User: What surface does this nanobody cover on its target, LYR motif-containing protein 2 from Neoptera?

Target sequence: MSEKMPQATMTLKQFMLRQQVLKLYRSFLRAIRDVPDEESRKELLEWARSDFKNNKHHTDEYAIKMLISHGERQLKQLQQNVAFSR

Starting nanobody: QVQLVESGGGLVQAGASLRLSCAASGSIYSDFLPEMGWYRQAPGKQRELVAAIILRLGRTNYADSVKGRFTISRDRAKNMVYLQMNSLKPEDTAVYYCNFKANTFGGRYESWGQGTQVTVSS

Co-folded model of the target and the binder:
């Protein structure tokens, strides 16, 4: 039996947080493009894609904020390591 | 939860080479960009970075005093990190510590080994 997700009841806050998650994900993809080693790029892309897929359907606002905070720390770490190598 | 065991230290003459090994127990590839590295501490001095590697990127960073002489490397299959030390100088005499750092969901995690002594005689 297929079950449809009742996304039509999403609050404005939930929608805004989902847009922040999508923005964060795109920032990851941009930062990963700057990694010079092809094998490292492939591994990081698979990690980011899997992480986003697993977390994109969260509806609990506190959980989403925690994931965003954690993802922002990871993004900063990646950006610092790419910038350092340039 | 990550435990580190160093080996390969010893007494050598100036100009010689040594290879330090760091064996990690536990999951070191579960985080996004885990870092492993070597630090050293000489008597009366503060612990200082020698070399670091970002495990997923292979990106290395070296102290200026060891550039061109030391090489950090990793072996994913064996859960190992190595420090190849060439052209050793008496100034390299120190206890060498392996370090692991990761940004976990609960915050920053850091683990240290017990250290291995390297002594370089003139």
């Amino acid at each position: 039996m297929s079950e449809k997700m009742p996304q039509a009841t999403m609050t404005l806050k939930q929608f805004m947080l989902r847009q922040q998650v999508l923005k964060l994900y795109r920032s990851f993809l941009r930062a990963i493009r700057d990694v010079p080693d092809e094998e490292s790029r492939k591994e990081l892309l698979e990690w980011a894609r899997s992480d986003f897929k697993n977390n994109k359907h969260h509806t609990d606002e506190y959980a989403i904020k925690m994931l965003i905070s954690h993802g922002e720390r990871q993004l900063k770490q990646l950006q610092q390591n790419v910038a350092f190598s340039r | 939860q990550v435990q580190l065991v160093e080996s390969g230290g010893g007494l050598v003459q100036a100009g010689a080479s040594l290879r330090l090994s760091c064996a990690a127990s536990g999951s070191i590839y579960s985080d996004f960009l885990p870092e492993m590295g070597w630090y050293r501490q000489a008597p009366g001095k503060q612990r200082e970075l020698v070399a670091a590697i970002i495990l997923r990127l292979g990106r290395t960073n070296y102290a200026d005093s060891v550039k061109g002489r030391f090489t950090i490397s990793r072996d994913r299959a064996k859960n190992m990190v190595y420090l190849q030390m060439n052209s050793l100088k008496p100034e390299d005499t120190a206890v060498y510590y392996c370090n692991f750092k990761a940004n976990t969901f609960g915050g920053r995690y850091e683990s240290w080994g017990q250290g291995t002594q390297v002594t370089v005689s003139s």

Expert: It covers a mostly helical surface, where the target's Phe28, Val35, Leu44, Trp47 and Leu78 form a hydrophobic patch. Target Ser40 and Glu43 lie to one side, and His70, Gln74, Gln77 and Asn81 run along a neighbouring helix. All structures and binding effects here are computed predictions, not measurements.

Numbering is sequential along each chain, with no antibody scheme. Each step mutates the parent sequence, meaning the best nanobody so far.

User: What happens with isoleucine 54 to phenylalanine plus leucine 57 to aspartate?

Expert: The pair ranks worse. In the parent, both CDR2 residues rest against target Asn81, and Leu57 also meets target Val35 and makes a backbone hydrogen bond to Ser40. The mutant cannot be placed reliably, so its contacts are unknown. A charge beside a hydrophobic patch could be costly, but so could the added ring.

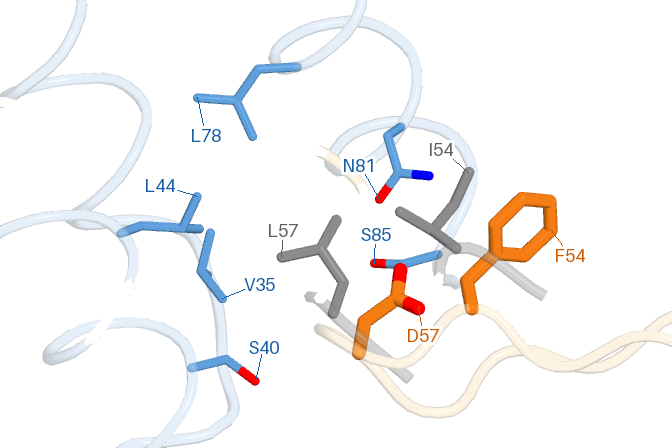
Leucine 57 to aspartate and isoleucine 54 to phenylalanine near target Val35, Ser40 and Asn81, with old side chains gray, new ones orange and target residues blue. Throughout, dashed lines are the polar contacts of just the one model drawn; the text follows the consensus of the predictions, so the two can differ.

User: And lysine 101 to glutamate with phenylalanine 105 to leucine?

Expert: Computed binding stays about level, so the parent remains. Both sit in CDR3, where neither residue at 101 keeps a steady target contact. Phe105 lies against target Met66, Leu67 and His70, and leucine keeps the latter two, suggesting the ring is dispensable.

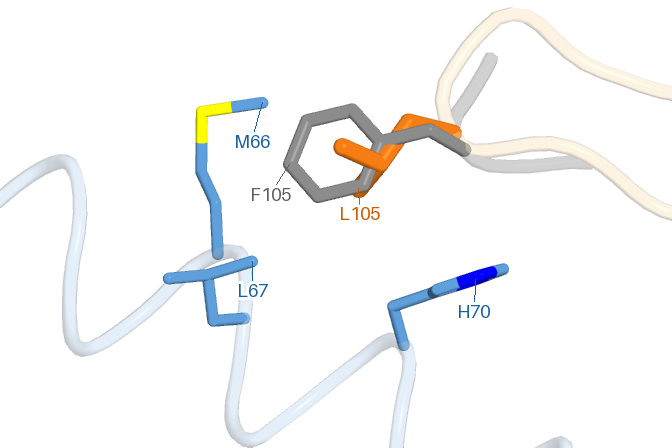
Phenylalanine 105 to leucine beside target Met66, Leu67 and His70.

User: What about asparagine 103 to serine and threonine 104 to glycine?

Expert: The predicted effect is neutral, and neither is kept. These CDR3 residues only graze target His70 before and after, and position 103 gives up a faint contact with target Gln77. There seems little to lose by shortening them.

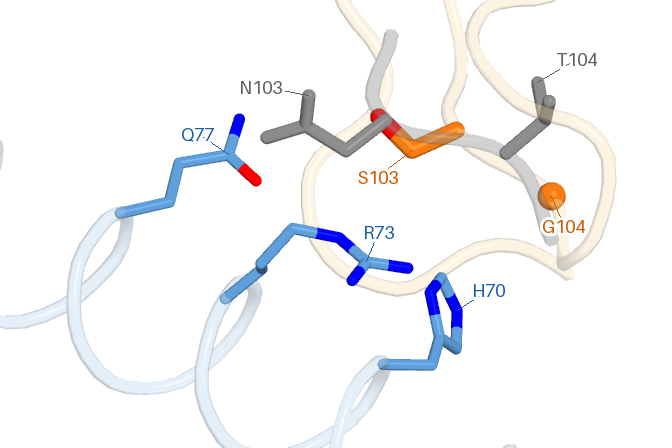
Asparagine 103 to serine and threonine 104 to glycine near target His70, Arg73 and Gln77.

User: How does arginine 56 to phenylalanine fare?

Expert: It is predicted to diminish binding. Arg56 in CDR2 forms a salt bridge with target Glu43, lies against Trp47 and hydrogen bonds to Ser40 through the backbone. The mutant's position on the target is uncertain, but a ring cannot supply that salt bridge, which may explain the loss.

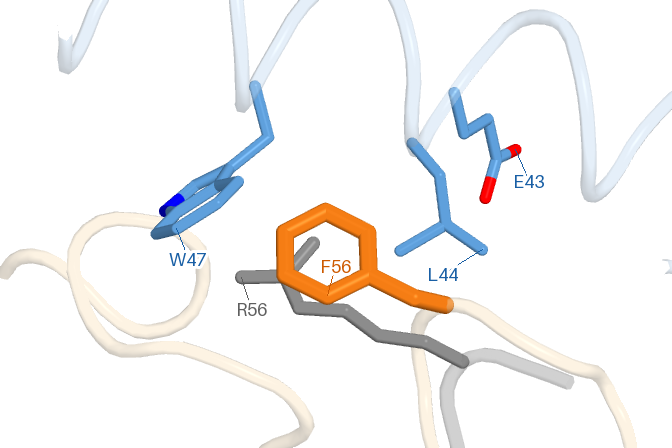
Arginine 56 to phenylalanine beside target Glu43, Leu44 and Trp47.

User: What comes of glycine 58 to arginine with asparagine 103 to aspartate?

Expert: The modelled interface improves, and this becomes the parent sequence. Gly58 in CDR2 has no lasting contact, whereas arginine forms salt bridges with target Asp37 and Glu43 and a hydrogen bond with Ser40. Asp103 skims target His70 and Gln77, as asparagine does, and now Arg73 too.

Elsewhere, binder Ser30 gains a backbone hydrogen bond to target Trp47, and framework Arg74 pairs with target Glu43. Both new charges face opposite ones, so either mutation could contribute.

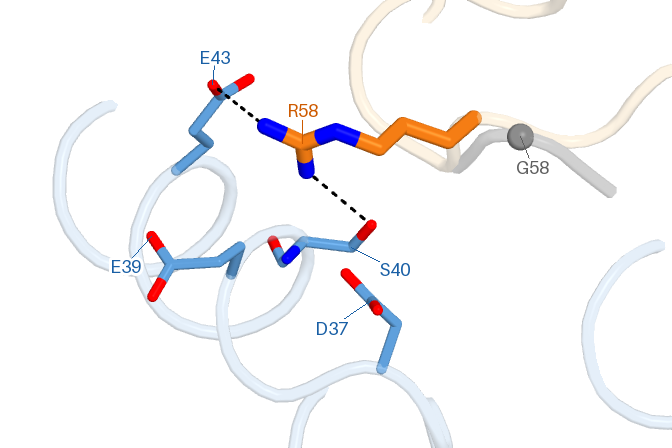
Glycine 58 to arginine among target Asp37, Glu39, Ser40 and Glu43.

User: Suppose we take arginine 58 to glycine, along with arginine 108 to lysine?

Expert: Computed binding goes down, and the parent stands. Position 58 loses its bonds to target Asp37, Ser40 and Glu43. The new bonds from binder Ser30 and Arg74 also go, as does one from binder Arg59 to target Asn81. Position 108 in CDR3 has no stable target contact either way, so losing Arg58 is the likelier cause, though it is not isolated.

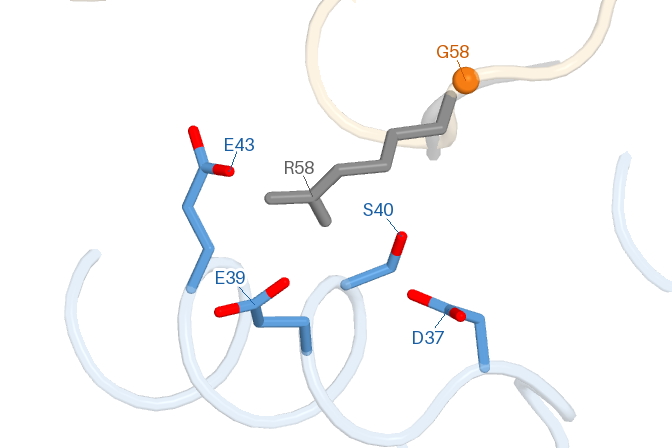
Arginine 58 to glycine near target Asp37, Glu39, Ser40 and Glu43.

User: What does leucine 57 to tryptophan do?

Expert: Its predicted effect is negative. Tryptophan keeps leucine's contacts and spreads onto target Leu78 and Val82, but binder Arg56 and Arg58 lose their hydrogen bonds to target Ser40. The large ring probably displaces its neighbours, so covering more surface does not pay.

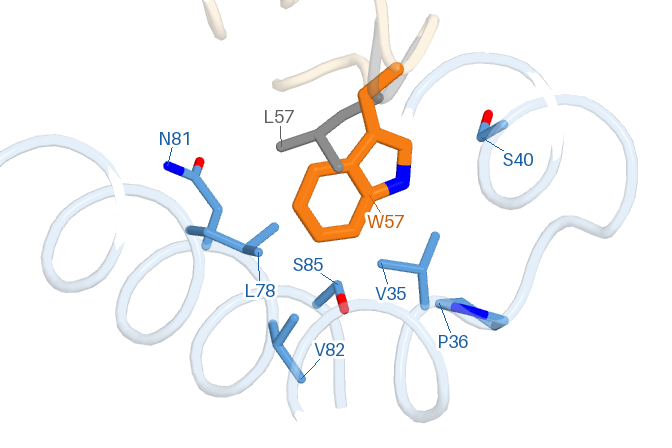
Leucine 57 to tryptophan among target Val35, Ser40, Leu78, Asn81 and Val82.

User: And phenylalanine 105 to asparagine?

Expert: This ranks better and is carried forward. The ring's contacts with target Met66, Leu67 and His70 give way to a hydrogen bond with His70. A small amide may suit that polar side chain well enough to make up for the lost packing.

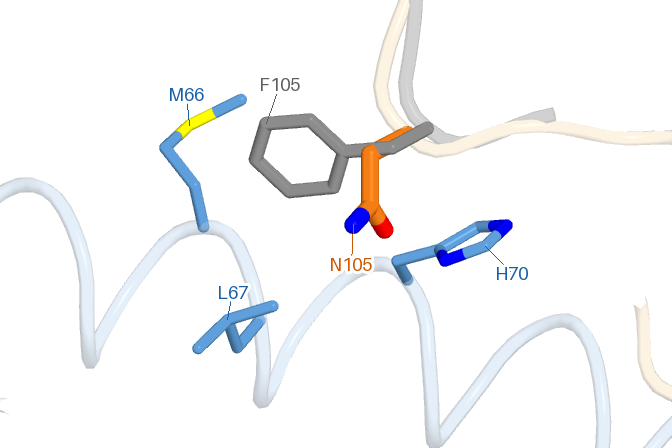
Phenylalanine 105 to asparagine beside target Met66, Leu67 and His70.

User: How about phenylalanine 32 to valine?

Expert: Computed binding goes up, so Val32 joins the parent sequence. In CDR1, Phe32 touches target Phe28, Leu44, Trp47, Gln74 and Leu78, while valine keeps just Trp47 and Gln74. However, binder Asp31 gains a hydrogen bond to target Gln74, Leu33 reaches target Asn81, and Arg56 recovers its salt bridge with target Glu43. Although some packing by binder Leu57 and Arg58 is lost, the smaller side chain may let the loops settle more favorably.

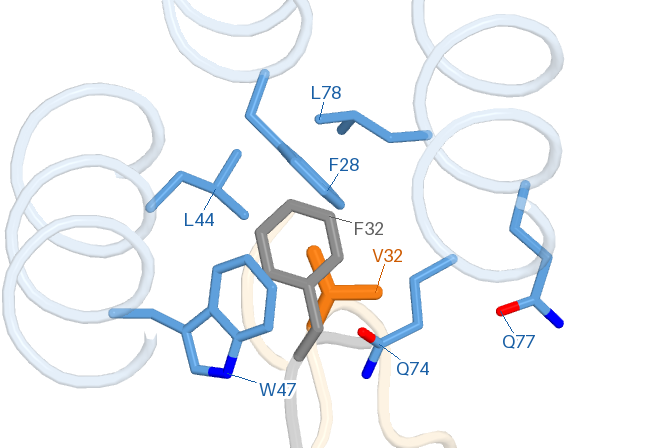
Phenylalanine 32 to valine near target Phe28, Leu44, Trp47, Gln74 and Leu78.

User: What about leucine 33 to isoleucine?

Expert: The mutant ranks worse. Both versions of this CDR1 residue lie against target Gln77, Leu78 and Asn81, so the contacts do not explain the difference.

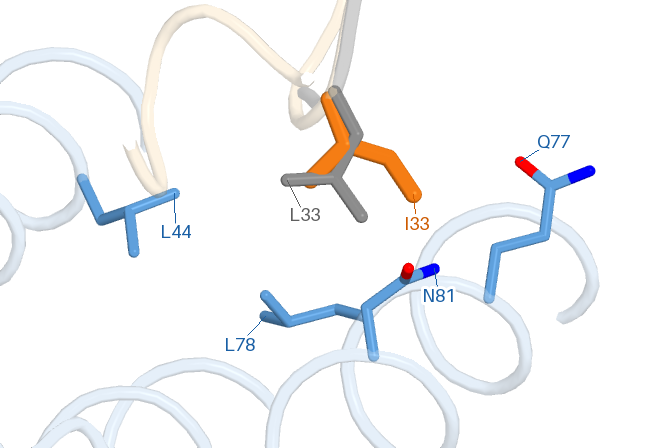
Leucine 33 to isoleucine beside target Gln77, Leu78 and Asn81.

User: Does serine 30 to tyrosine change anything?

Expert: The ranking hardly moves, and serine stays. Either residue at this CDR1 position makes a backbone hydrogen bond to target Trp47, and the ring finds no partner of its own. Binder Arg58 regains contact with target Glu39, to no evident benefit.

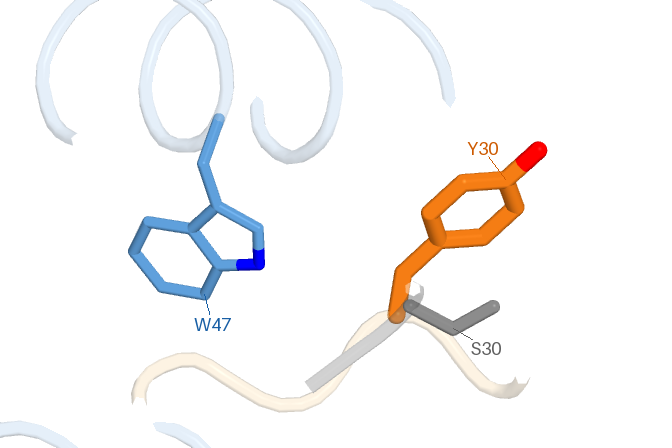
Serine 30 to tyrosine beside target Trp47.

User: And asparagine 105 to aspartate?

Expert: Predicted binding is essentially unchanged, so the parent is retained. Asn105 now simply rests against target His70, and the similarly shaped aspartate does the same. Its charge gains no salt bridge.

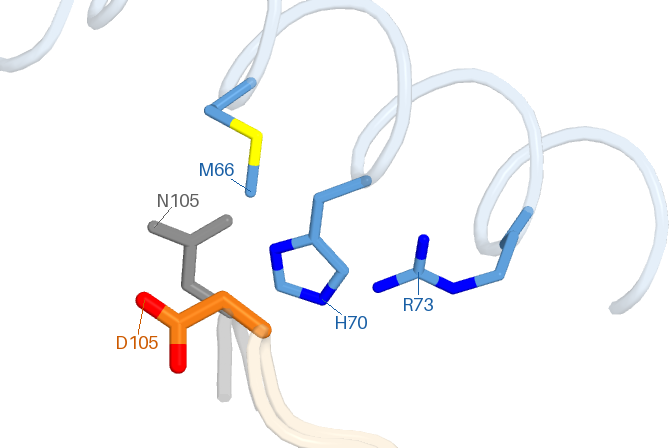
Asparagine 105 to aspartate near target Met66, His70 and Arg73.

User: What follows from leucine 57 to serine?

Expert: The modelled interface deteriorates. Serine preserves the backbone hydrogen bond to target Ser40 but loses contact with Val35 and Asn81. Binder Arg59 also trades a hydrogen bond to target Asn81 for contact with Phe84. Taken with the tryptophan step, this suggests position 57 needs a medium-sized hydrophobic side chain.

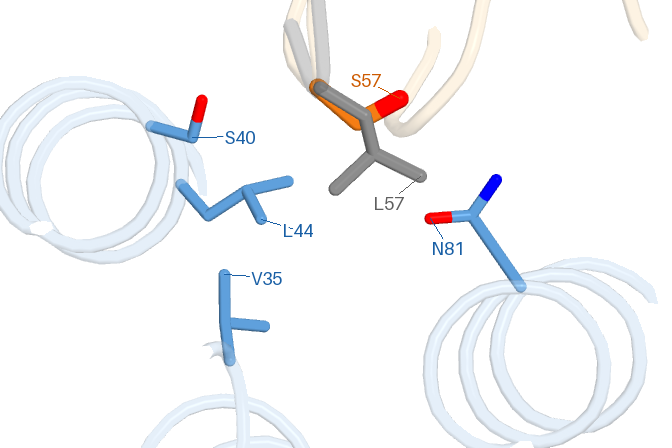
Leucine 57 to serine near target Val35, Ser40, Leu44 and Asn81.

User: What about arginine 56 to tyrosine together with arginine 58 to asparagine?

Expert: That ranks far worse. Tyr56 still lies against target Glu43, Leu44 and Trp47 but has no salt bridge. Asn58 only brushes target Asp37 and Ser40, without arginine's salt bridges or hydrogen bond, and binder Leu57 loses its backbone bond to target Ser40. Removing both positive charges from this acidic patch probably drives the large drop, though their shares cannot be separated.

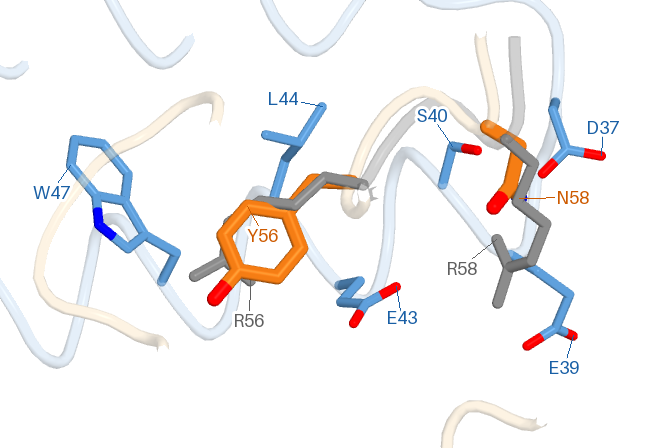
Arginine 56 to tyrosine and arginine 58 to asparagine near target Asp37, Ser40, Glu43 and Trp47.

User: And leucine 33 to isoleucine combined with asparagine 105 to leucine?

Expert: The net predicted effect is negligible, leaving the parent in place. Ile33 keeps leucine's partners, while Leu105 extends from target His70 to Met66 and Leu67. Binder Arg59 loses contact with target Ser85. Since Ile33 alone ranks worse, the added packing might offset it, so position 105 need not be polar.

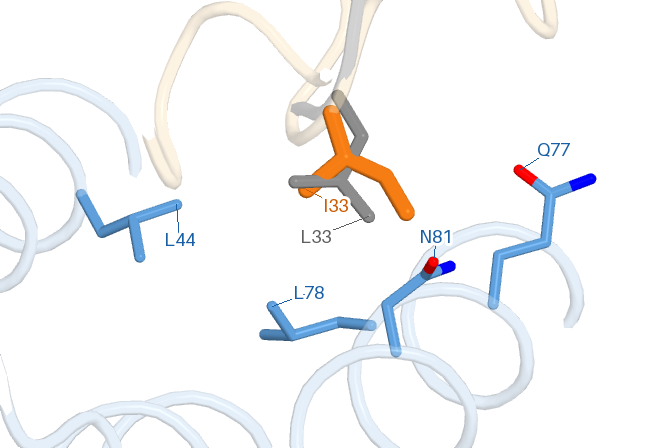
Leucine 33 to isoleucine among target Leu44, Gln77, Leu78 and Asn81.

User: How do tyrosine 29 to asparagine and arginine 59 to phenylalanine fare?

Expert: Together they are predicted to boost binding, and both enter the parent sequence. In CDR1, Tyr29 only grazes target Glu43 and Trp47, whereas Asn29 makes a backbone hydrogen bond to Trp47 as binder Ser30 loses its own. In CDR2, Phe59 gives up arginine's hydrogen bonds to target Asn81 but still covers Asn81 and Ser85, which a flat ring may do well.

Framework Arg76 also gains a salt bridge with target Glu46, and binder Arg58 touches target Glu39. Neither mutation can be credited alone.

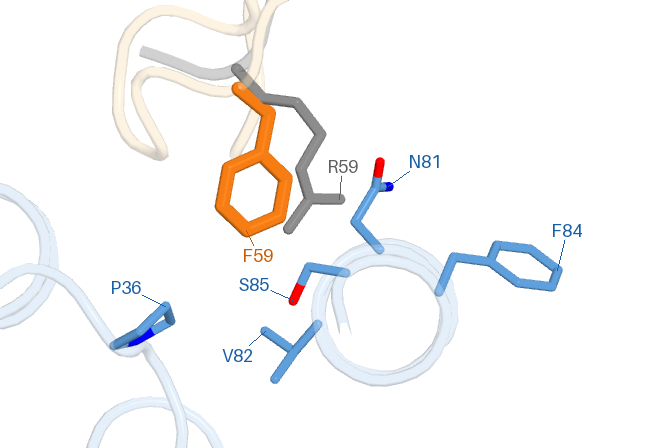
Arginine 59 to phenylalanine near target Asn81, Val82, Phe84 and Ser85.

User: What does valine 32 to threonine do?

Expert: Computed binding goes down. In this parent, Val32 touches target Phe28, Trp47 and Gln74, with a backbone hydrogen bond to Gln74. Threonine keeps these partners and also hydrogen bonds to Gln74. The shapes are alike, so the likely cost is placing a hydroxyl beside aromatic rings. With the phenylalanine result, this points to a small nonpolar residue.

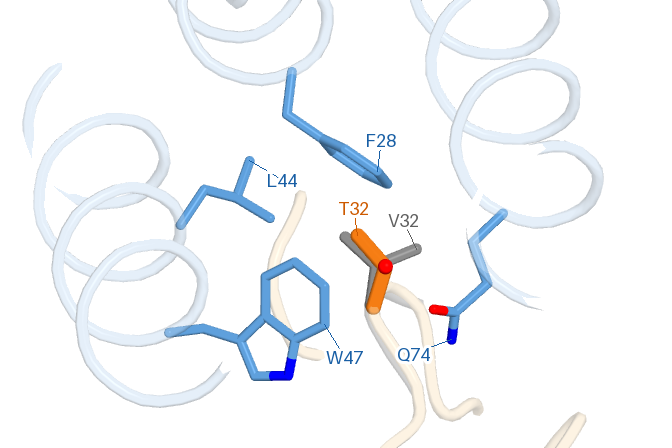
Valine 32 to threonine beside target Phe28, Leu44, Trp47 and Gln74.

User: And leucine 33 to aspartate with asparagine 105 to aspartate?

Expert: The predicted effect is negative. Asp33 loses leucine's packing against target Gln77, Leu78 and Asn81, retaining only faint contact with Gln74 and Gln77. Asp105 stays against target His70, but binder Asp103 loses the backbone hydrogen bond to His70 and salt bridge with Arg73 that it has in this parent. Asp105 alone is neutral in an earlier parent, so the probable cause is a charge replacing hydrophobic contact at 33.

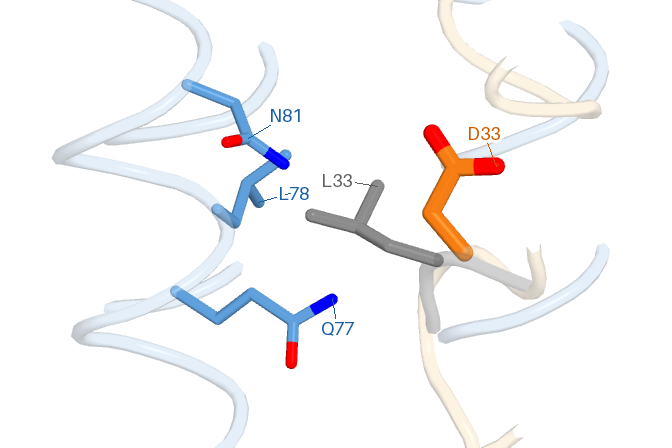
Leucine 33 to aspartate beside target Gln77, Leu78 and Asn81.

User: What about leucine 55 to isoleucine with arginine 58 to lysine?

Expert: This pair ranks worse, and neither is kept. Position 55 in CDR2 only skims target Glu43 either way. Lys58 keeps the salt bridge with target Asp37 but loses Glu39, Ser40 and Glu43, and binder Leu57 loses its backbone bond to target Ser40. Arginine's broad guanidinium group can engage several partners at once, so charge alone may be insufficient, although Ile55 could contribute.

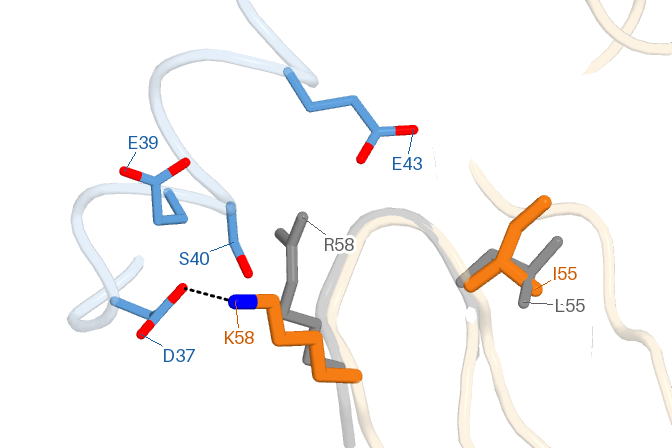
Arginine 58 to lysine and leucine 55 to isoleucine near target Asp37, Glu39, Ser40 and Glu43.

User: Which design comes out best overall?

Expert: The parent sequence carrying Asn29, Val32, Arg58, Phe59, Asp103 and Asn105 ranks far better than the start, and its interface is predicted with confidence.

Final nanobody: QVQLVESGGGLVQAGASLRLSCAASGSINSDVLPEMGWYRQAPGKQRELVAAIILRLRFTNYADSVKGRFTISRDRAKNMVYLQMNSLKPEDTAVYYCNFKADTNGGRYESWGQGTQVTVSS

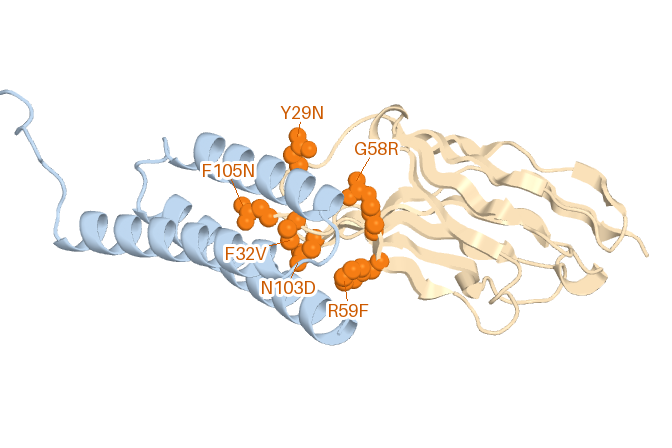
The whole final complex, with the target pale blue, the binder pale orange and side chains that differ from the start as orange spheres.

User: So what does this target want from a binder?

Expert: The predictions favor arginines at binder positions 56 and 58, facing the acidic patch around target Asp37 and Glu43, with framework Arg74 and Arg76 adding salt bridges to Glu43. Beside them, they favor modest hydrophobic side chains: Val32 against target Phe28 and Trp47, Leu33 against target Leu78, and Leu57 against target Val35 and Leu78.

At the edges, binder Asn29 bonds to target Trp47, Phe59 covers target Asn81 and Ser85, and Asp103 pairs with target Arg73, though each arrives with another mutation. Position 105 does better with asparagine than phenylalanine but tolerates other choices, and position 30 accepts serine or tyrosine.

The predictions argue against replacing either key arginine, even with lysine at 58, against the bulky rings tried at 32 and 57, and against polar or charged side chains at 32, 33 and 57.